The target was proteinase inhibitor I78 from Nocardiopsis, possibly just one domain of it: MKRVTVAAFVLASATSLGVGIPAAANAAVTDQGAPAQKSASFCKGKQEWPELAGAPAKMAKEIIERENPYVTAKILPEGSPVTLDFRCDRVWLFHEVDSPQLLLVNVPRVG

The starting binder was a nanobody, numbered sequentially like the target: EVQLVESGGGVVQPGGSLRLSCVASRITVSRIDVAWYRQTPGNQRDWLATILSSGRTGYADSVKGRFTVSRDNAKNTVYLQMNSLRPEDTALYYCRDLTYKYWGQGTLVTVSS

Modelled complex:
Amino acid sequence: MKRVTVAAFVLASATSLGVGIPAAANAAVTDQGAPAQKSASFCKGKQEWPELAGAPAKMAKEIIERENPYVTAKILPEGSPVTLDFRCDRVWLFHEVDSPQLLLVNVPRVG
Amino acid sequence: EVQLVESGGGVVQPGGSLRLSCVASRITVSRIDVAWYRQTPGNQRDWLATILSSGRTGYADSVKGRFTVSRDNAKNTVYLQMNSLRPEDTALYYCRDLTYKYWGQGTLVTVSS
Repeated sequence: MKRVTVAAFVLASATSLGVGIPAAANAAVTDQGAPAQKSASFCKGKQEWPELAGAPAKMAKEIIERENPYVTAKILPEGSPVTLDFRCDRVWLFHEVDSPQLLLVNVPRVG
Repeated sequence: EVQLVESGGGVVQPGGSLRLSCVASRITVSRIDVAWYRQTPGNQRDWLATILSSGRTGYADSVKGRFTVSRDNAKNTVYLQMNSLRPEDTALYYCRDLTYKYWGQGTLVTVSS
């Protein structure tokens, strides 16, 4: 069975509005050439593991680091504060609080 | 309330097969992610397999190639097909709704000669 991937979407560039006749005729830039997947070409290897939902965090870490040797998975309880930066070498693994198996609550992904 | 009910457990000889069922009520099974786990006495629950609402599946290495998770939307049921069973597969088997985090009651599988 074929899957059709729907490629998303560059948001339109800023639009100027003028009084009367459209003043945006010369200053509106449509960003047609922007890389649509800048973060994907920026980061190497597999970037998400939805198939590991519900798995123990330690098992998920082993699988993720085996499947993408450029990342390190970091295990934290759900609700832990994390930095707002983005890194290509990091995967956050959030686990249920009070789970002895540390069962994941998120889809693991690079970030 | 959402409920998941496991069935299909029983006694089987080594090398045999069983199919477990996880029947959902009050939720449409195609809209949730479901996982199978098992537990032996004195041990934690081990993850076995996941089927996402998209139909994508994942397996623990210990069961890959022997166990298959699947879904039948008309019966609102998730299955775990277990082949080439071994004595170490003896356990209480659970399904879990990963979206709302409900556990089933468990169904016992015993593999012995």

Every structure and binding outcome here came from computation, and none was measured.

The first candidate was T50N/R96Y. The binder's T50, in CDR2, hydrogen-bonded to the backbone of target A53, and its R96, in CDR3, formed a salt bridge with target E96. Predicted binding was far worse than that of the starting baseline, with no reliable pose. Tyrosine gave up the positive charge and asparagine changed the hydrogen-bond geometry, and either could have been responsible.

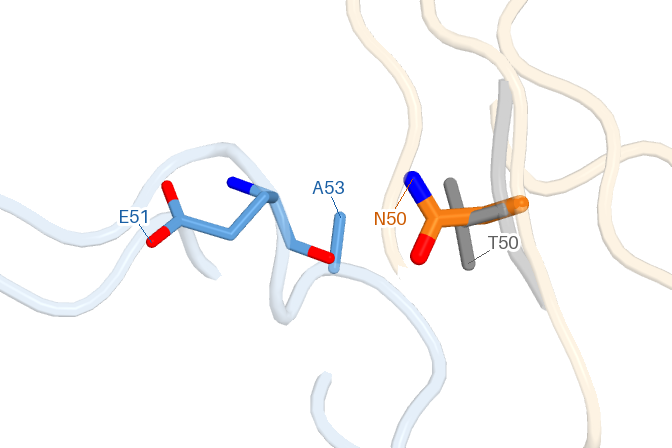
T50N overlaid on the earlier pose near target E51 and A53, with the old side chain gray, the new one orange and target residues blue. These views use one predicted model apiece and draw its polar contacts as dashes; a bond that most other predictions lack is treated as absent in the text.

Next came L98Y/K101H, both in CDR3. L98 rested against target A53 and G54, while K101 paired with target E78. The swaps were expected to weaken binding greatly, and the model could not place the binder with confidence. Tyrosine may have crowded the target backbone, and mostly neutral histidine would be a poor partner for glutamate.

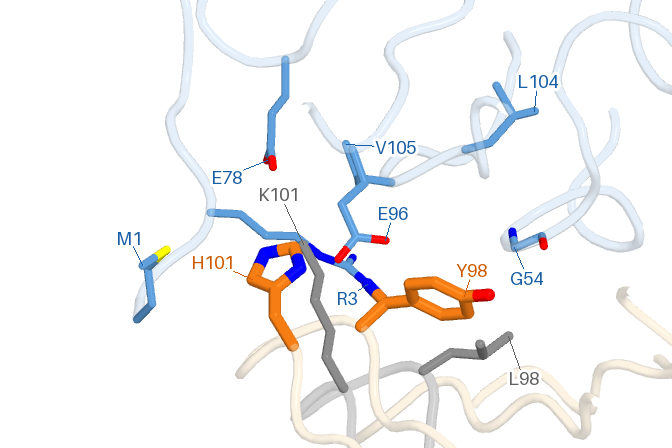
L98Y/K101H with target residues including G54, E78 and E96.

T50S/K101Y altered the binder's links to target A53 and E78. It made the modelled binder far less sticky, leaving its position uncertain. Serine kept a hydroxyl, so the lost charge was the more obvious suspect, although threonine's methyl group might also have mattered.

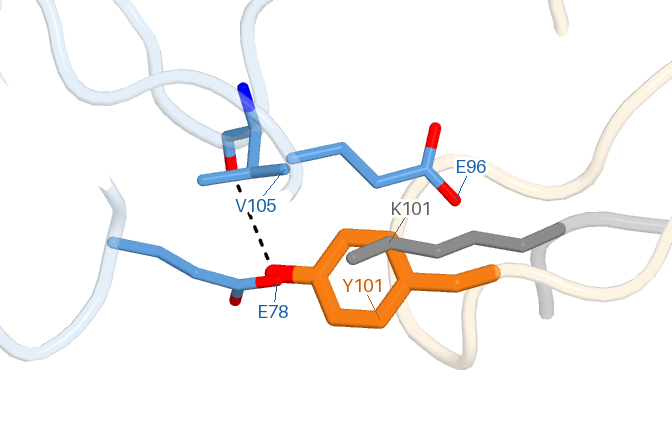
K101Y with target E78, E96 and V105.

T50L/R56N stayed within CDR2. T50 supplied the hydrogen bond to target A53, and R56 lay against target P50 and bridged to E51, close to the like-charged K46. This variant was predicted to be a much weaker binder, with no dependable pose. Leucine could not make that hydrogen bond, nor asparagine that salt bridge.

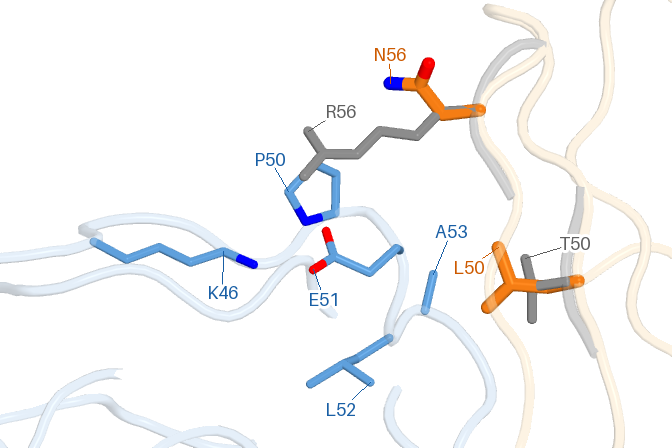
T50L/R56N overlaid on the earlier pose near target K46, P50, E51 and A53.

T57N/G58Y changed two CDR2 residues that only grazed target E51. We expected from the model a much weaker complex, and no clear arrangement emerged. Such faint contacts explained little, though a ring in place of glycine may have lacked room.

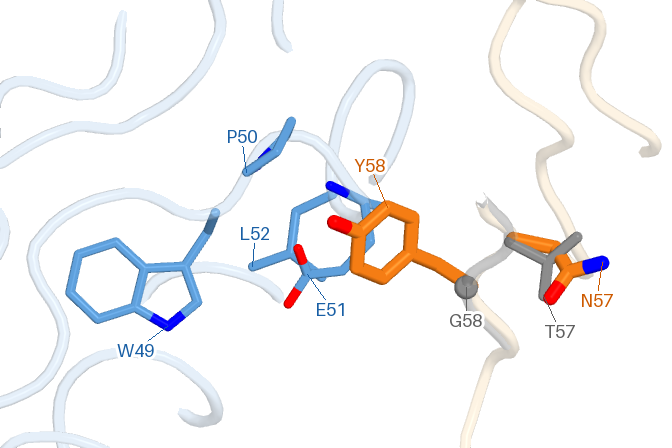
T57N/G58Y overlaid on the earlier pose near target W49, P50 and E51.

In I32T/K101R, the CDR1 residue I32 had no lasting target contact, while K101 held the salt bridge to target E78. Predicted binding strength grew, and this became the baseline. T32 stayed off the target, but R101 bridged both E78 and E96 and leaned against E96. The binder's framework W47 also picked up target L52. Arginine's broad charged group plausibly suited the two acids, although its effect was not separated from that of I32T.

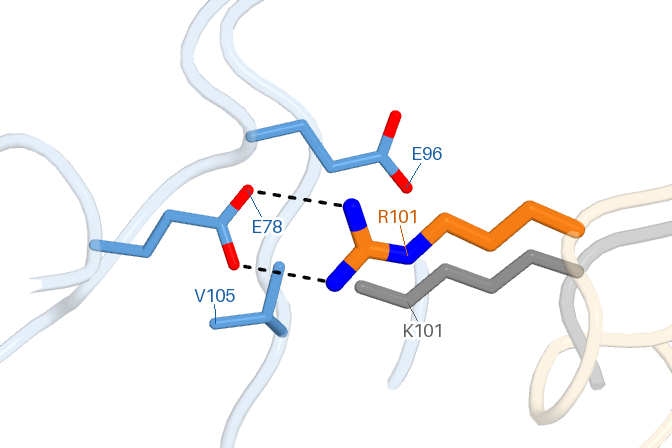
K101R with target E78, E96 and V105.

L52F/T57L was built on that baseline. In CDR2, L52 sat against target P50, and T57 brushed target E51. Computed binding was far worse than the baseline's, and the pose was unresolved. Aromatic rings often stack well on proline, but here the space may have been too tight.

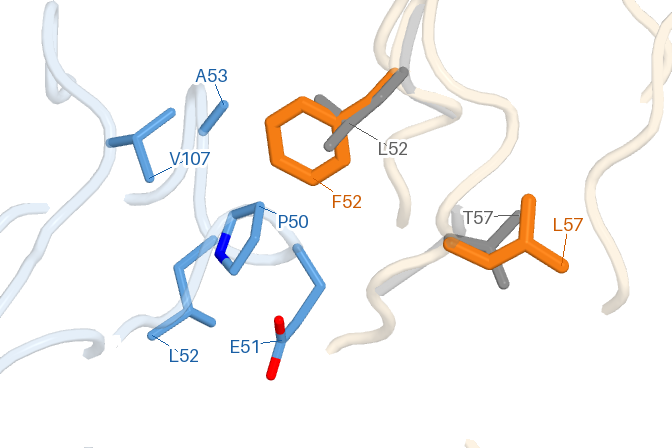
L52F/T57L overlaid on the earlier pose near target P50, E51 and A53.

G58N/R101L replaced the glycine skimming target E51 and the arginine spanning target E78 and E96. It was expected to weaken binding sharply, and no trustworthy pose appeared. Leucine offered those acids no countercharge, a likely cost whatever asparagine did.

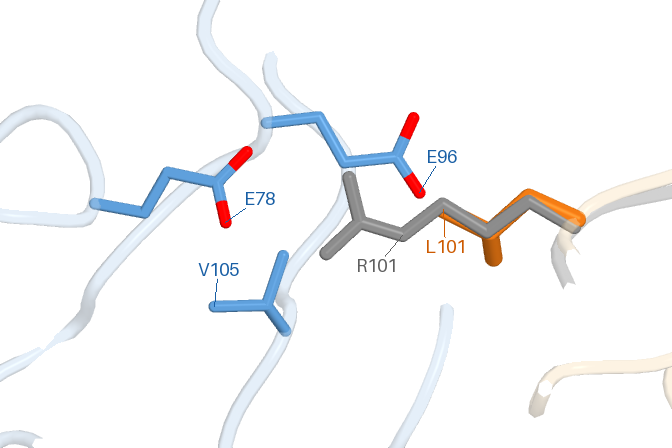
R101L overlaid on the earlier pose near target E78, E96 and V105.

L98Q/R101Y changed the same arginine and the leucine covering target A53 and G54. The binder came out far less sticky in the prediction, without a settled placement. Trading away both a nonpolar contact and a positive charge probably undermined CDR3's hold.

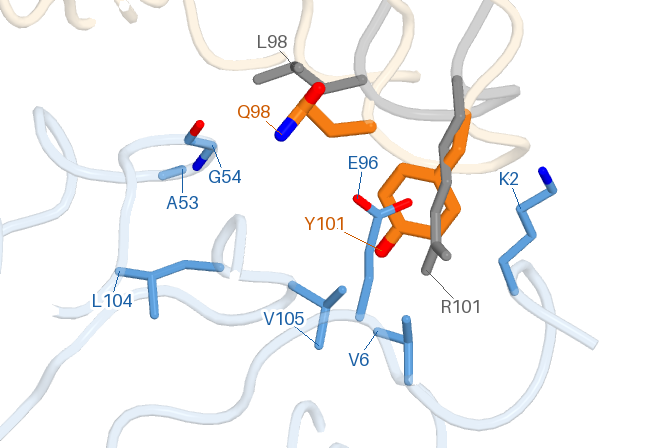
L98Q/R101Y with target residues including A53, G54 and E96.

L52W/R56N swapped both binder residues lying against target P50, with R56 also paired to target E51. The variant was computed to be a far weaker binder, and its pose was uncertain. Tryptophan's bulk, the missing charge or both could have accounted for that.

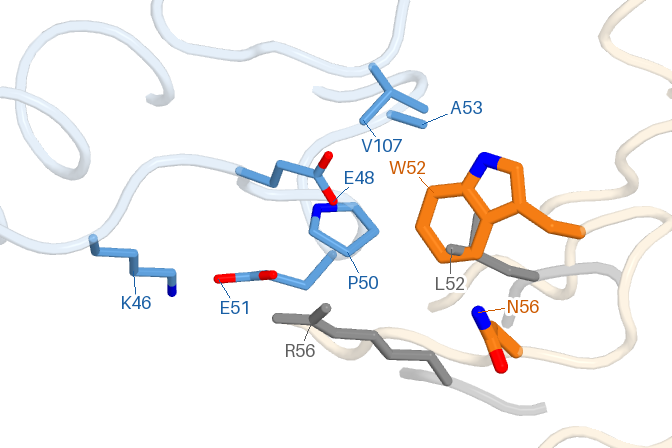
L52W/R56N with target residues including K46, P50 and E51.

L52T/S54R again changed the leucine on target P50, along with a CDR2 serine that made no regular target contact. These swaps were expected to strengthen the complex greatly, and they joined the baseline. T52 still met P50, and R54 found no steady partner. The binder's R101 gained contact with target V105 but lost its salt bridge to E96, and its W47 left target L52. The smaller threonine may have let the loop seat better, but the contacts did not really explain so large a gain.

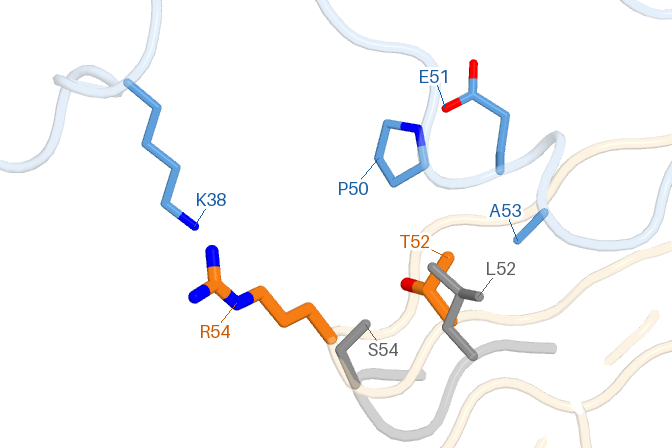
L52T/S54R with target K38, P50, E51 and A53.

T50N/L98Y followed. In the new baseline, T50 both hydrogen-bonded to and pressed against target A53, while L98 covered target A53 and G54. Predicted binding strength shrank drastically, and no convincing pose remained. Both replacements were larger, and this stretch of small target residues perhaps demanded a close fit.

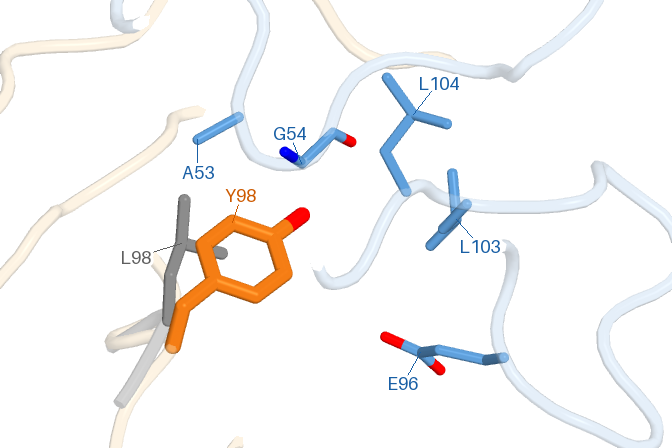
L98Y overlaid on the earlier pose near target A53, G54 and L103.

T57R/G58N returned to the binder pair at the edge of target E51. Modelled binding was far worse than the baseline's. R57 still only grazed E51, while N58 packed against it. In the binder's framework, W47 lost target G54 and D61 lost its salt bridge to target R66. Filling the space at position 58 may have levered the framework away.

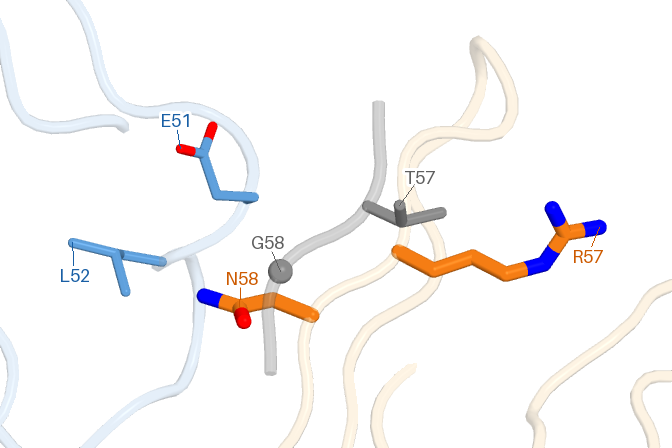
T57R/G58N with target E51 and L52.

T52L/R54N changed the threonine on target P50 and the arginine that had no steady partner. It was expected to weaken binding substantially. L52 still touched P50 and N54 stayed free, but the pose shifted and the binder's R101 lost target V105. This supported the value of T52 and R54 as a pair without showing which mattered more.

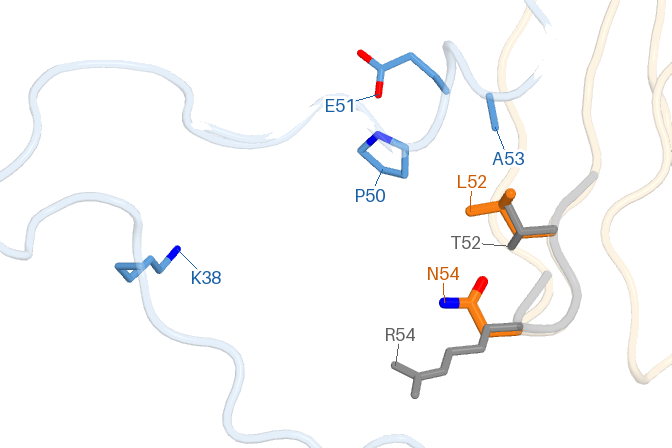
T52L/R54N with target K38, P50, E51 and A53.

T50I/L98Y swapped the binder's threonine on target A53 and its leucine on target A53 and G54. It left the modelled binder far less sticky, with no credible pose. Isoleucine kept threonine's branching but lacked its hydroxyl, and tyrosine may again have been too large.

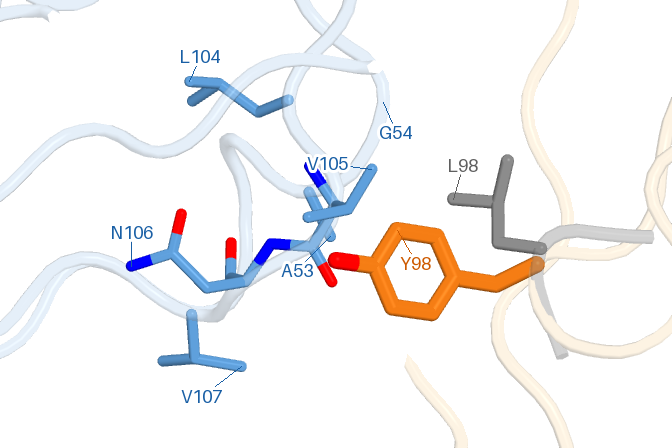
L98Y overlaid on the earlier pose near target A53, G54 and V105.

In D33E/R56K, the CDR1 residue D33 just reached target A53, while R56 lay on target P50 and E51 and bridged to E51. This variant was predicted to be a weaker binder. E33 packed against A53, and K56 kept the salt bridge, still near target K46, but lost P50. The bridge from binder D61 to target R66 also disappeared. Charge alone may not have replaced arginine's broad packing surface, though D33E could have contributed.

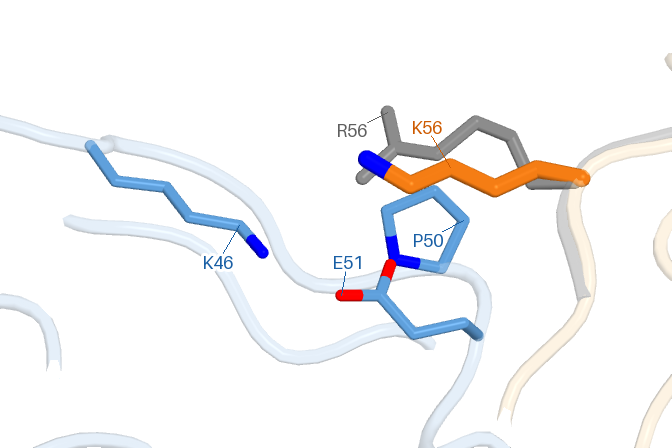
R56K near target K46, P50 and E51, with the old binder overlaid on the new pose.

R56G/L98G removed the side chains contacting target P50 and E51 on one side and A53 and G54 on the other. The complex was expected to weaken severely. Neither glycine kept a steady target contact, so the lost packing and salt bridge were the likely causes, perhaps along with floppier loops.

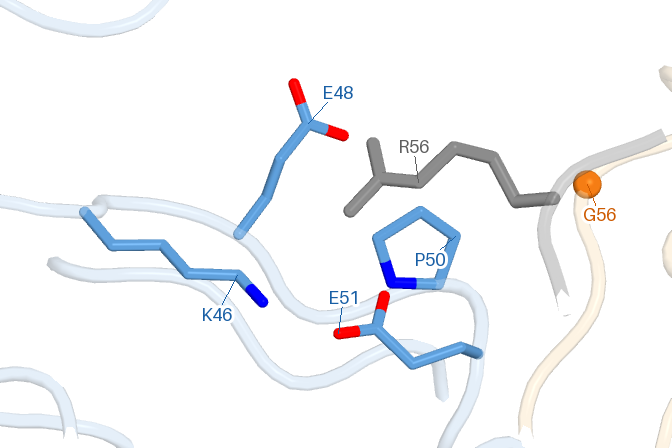
R56G with target K46, E48, P50 and E51.

D33E/G58A lengthened two binder residues that lightly touched target A53 and E51, respectively. Computed binding strength fell steeply. The pose moved, with E33 skimming target P50, A53 and V107, and both A58 and T52 packing against target E51. Binder R101 regained its bridge to target E96, but D61 again lost target R66. Even a methyl at position 58 may have disturbed the fit, though D33E had also accompanied that loss before.

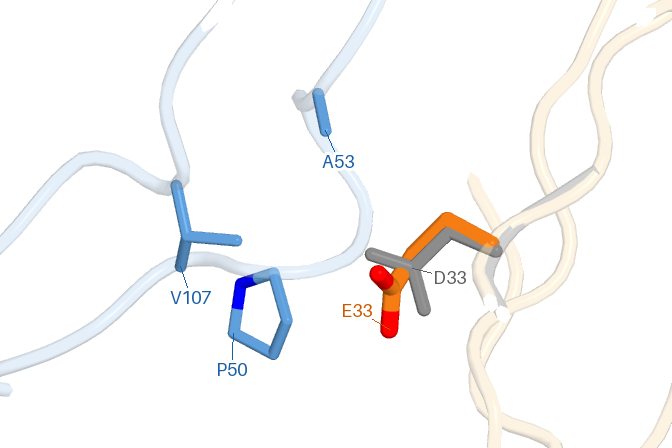
D33E near target P50, A53 and V107, with the old binder overlaid on the new pose.

The best design overall carried I32T/L52T/S54R/K101R. It was predicted to bind far better than the starting nanobody, with a confidently modelled interface: EVQLVESGGGVVQPGGSLRLSCVASRITVSRTDVAWYRQTPGNQRDWLATITSRGRTGYADSVKGRFTVSRDNAKNTVYLQMNSLRPEDTALYYCRDLTYRYWGQGTLVTVSS

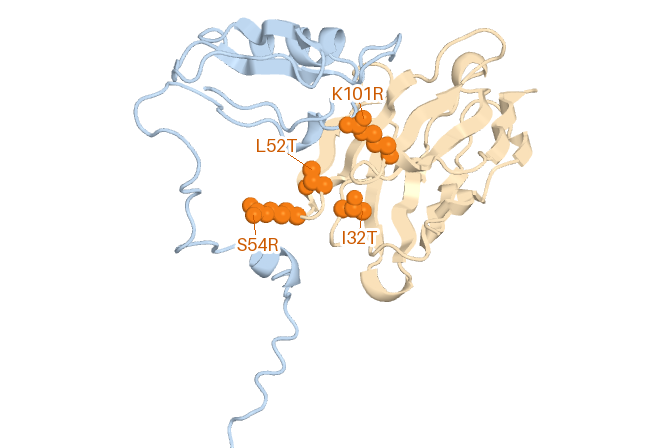
The whole final complex, with the target pale blue, the binder pale orange and side chains that differ from the start as orange spheres.

What did this target want? The predictions favored positive binder residues facing its acids: R56 at E51, R96 at E96, and R101 at E78, where it also packed against E96 and V105. They favored a close fit along target P50 to G54, with binder T52 on P50, the hydroxyl of T50 at the A53 backbone, and L98 over A53 and G54. Binder R54 and T32 accompanied the gains without steady contacts of their own.

The framework, never swapped, carried much of the remaining interface. Its Y37 hydrogen-bonded to the backbone of target G54 and, with W103, packed against target L103. Binder W47 covered target G54 to P56 and M59, Q44 and R45 held the target's P100 and Q101 loop, and D61 paired with target R66.

The predictions disfavored uncharged residues at binder positions 56, 96 and 101, aromatic rings at 52 and 98, and every replacement tried for T50 or G58. Added contacts did not pay when the bridge to target R66 was lost. Because every candidate carried two swaps, these preferences remained inferences about the individual positions.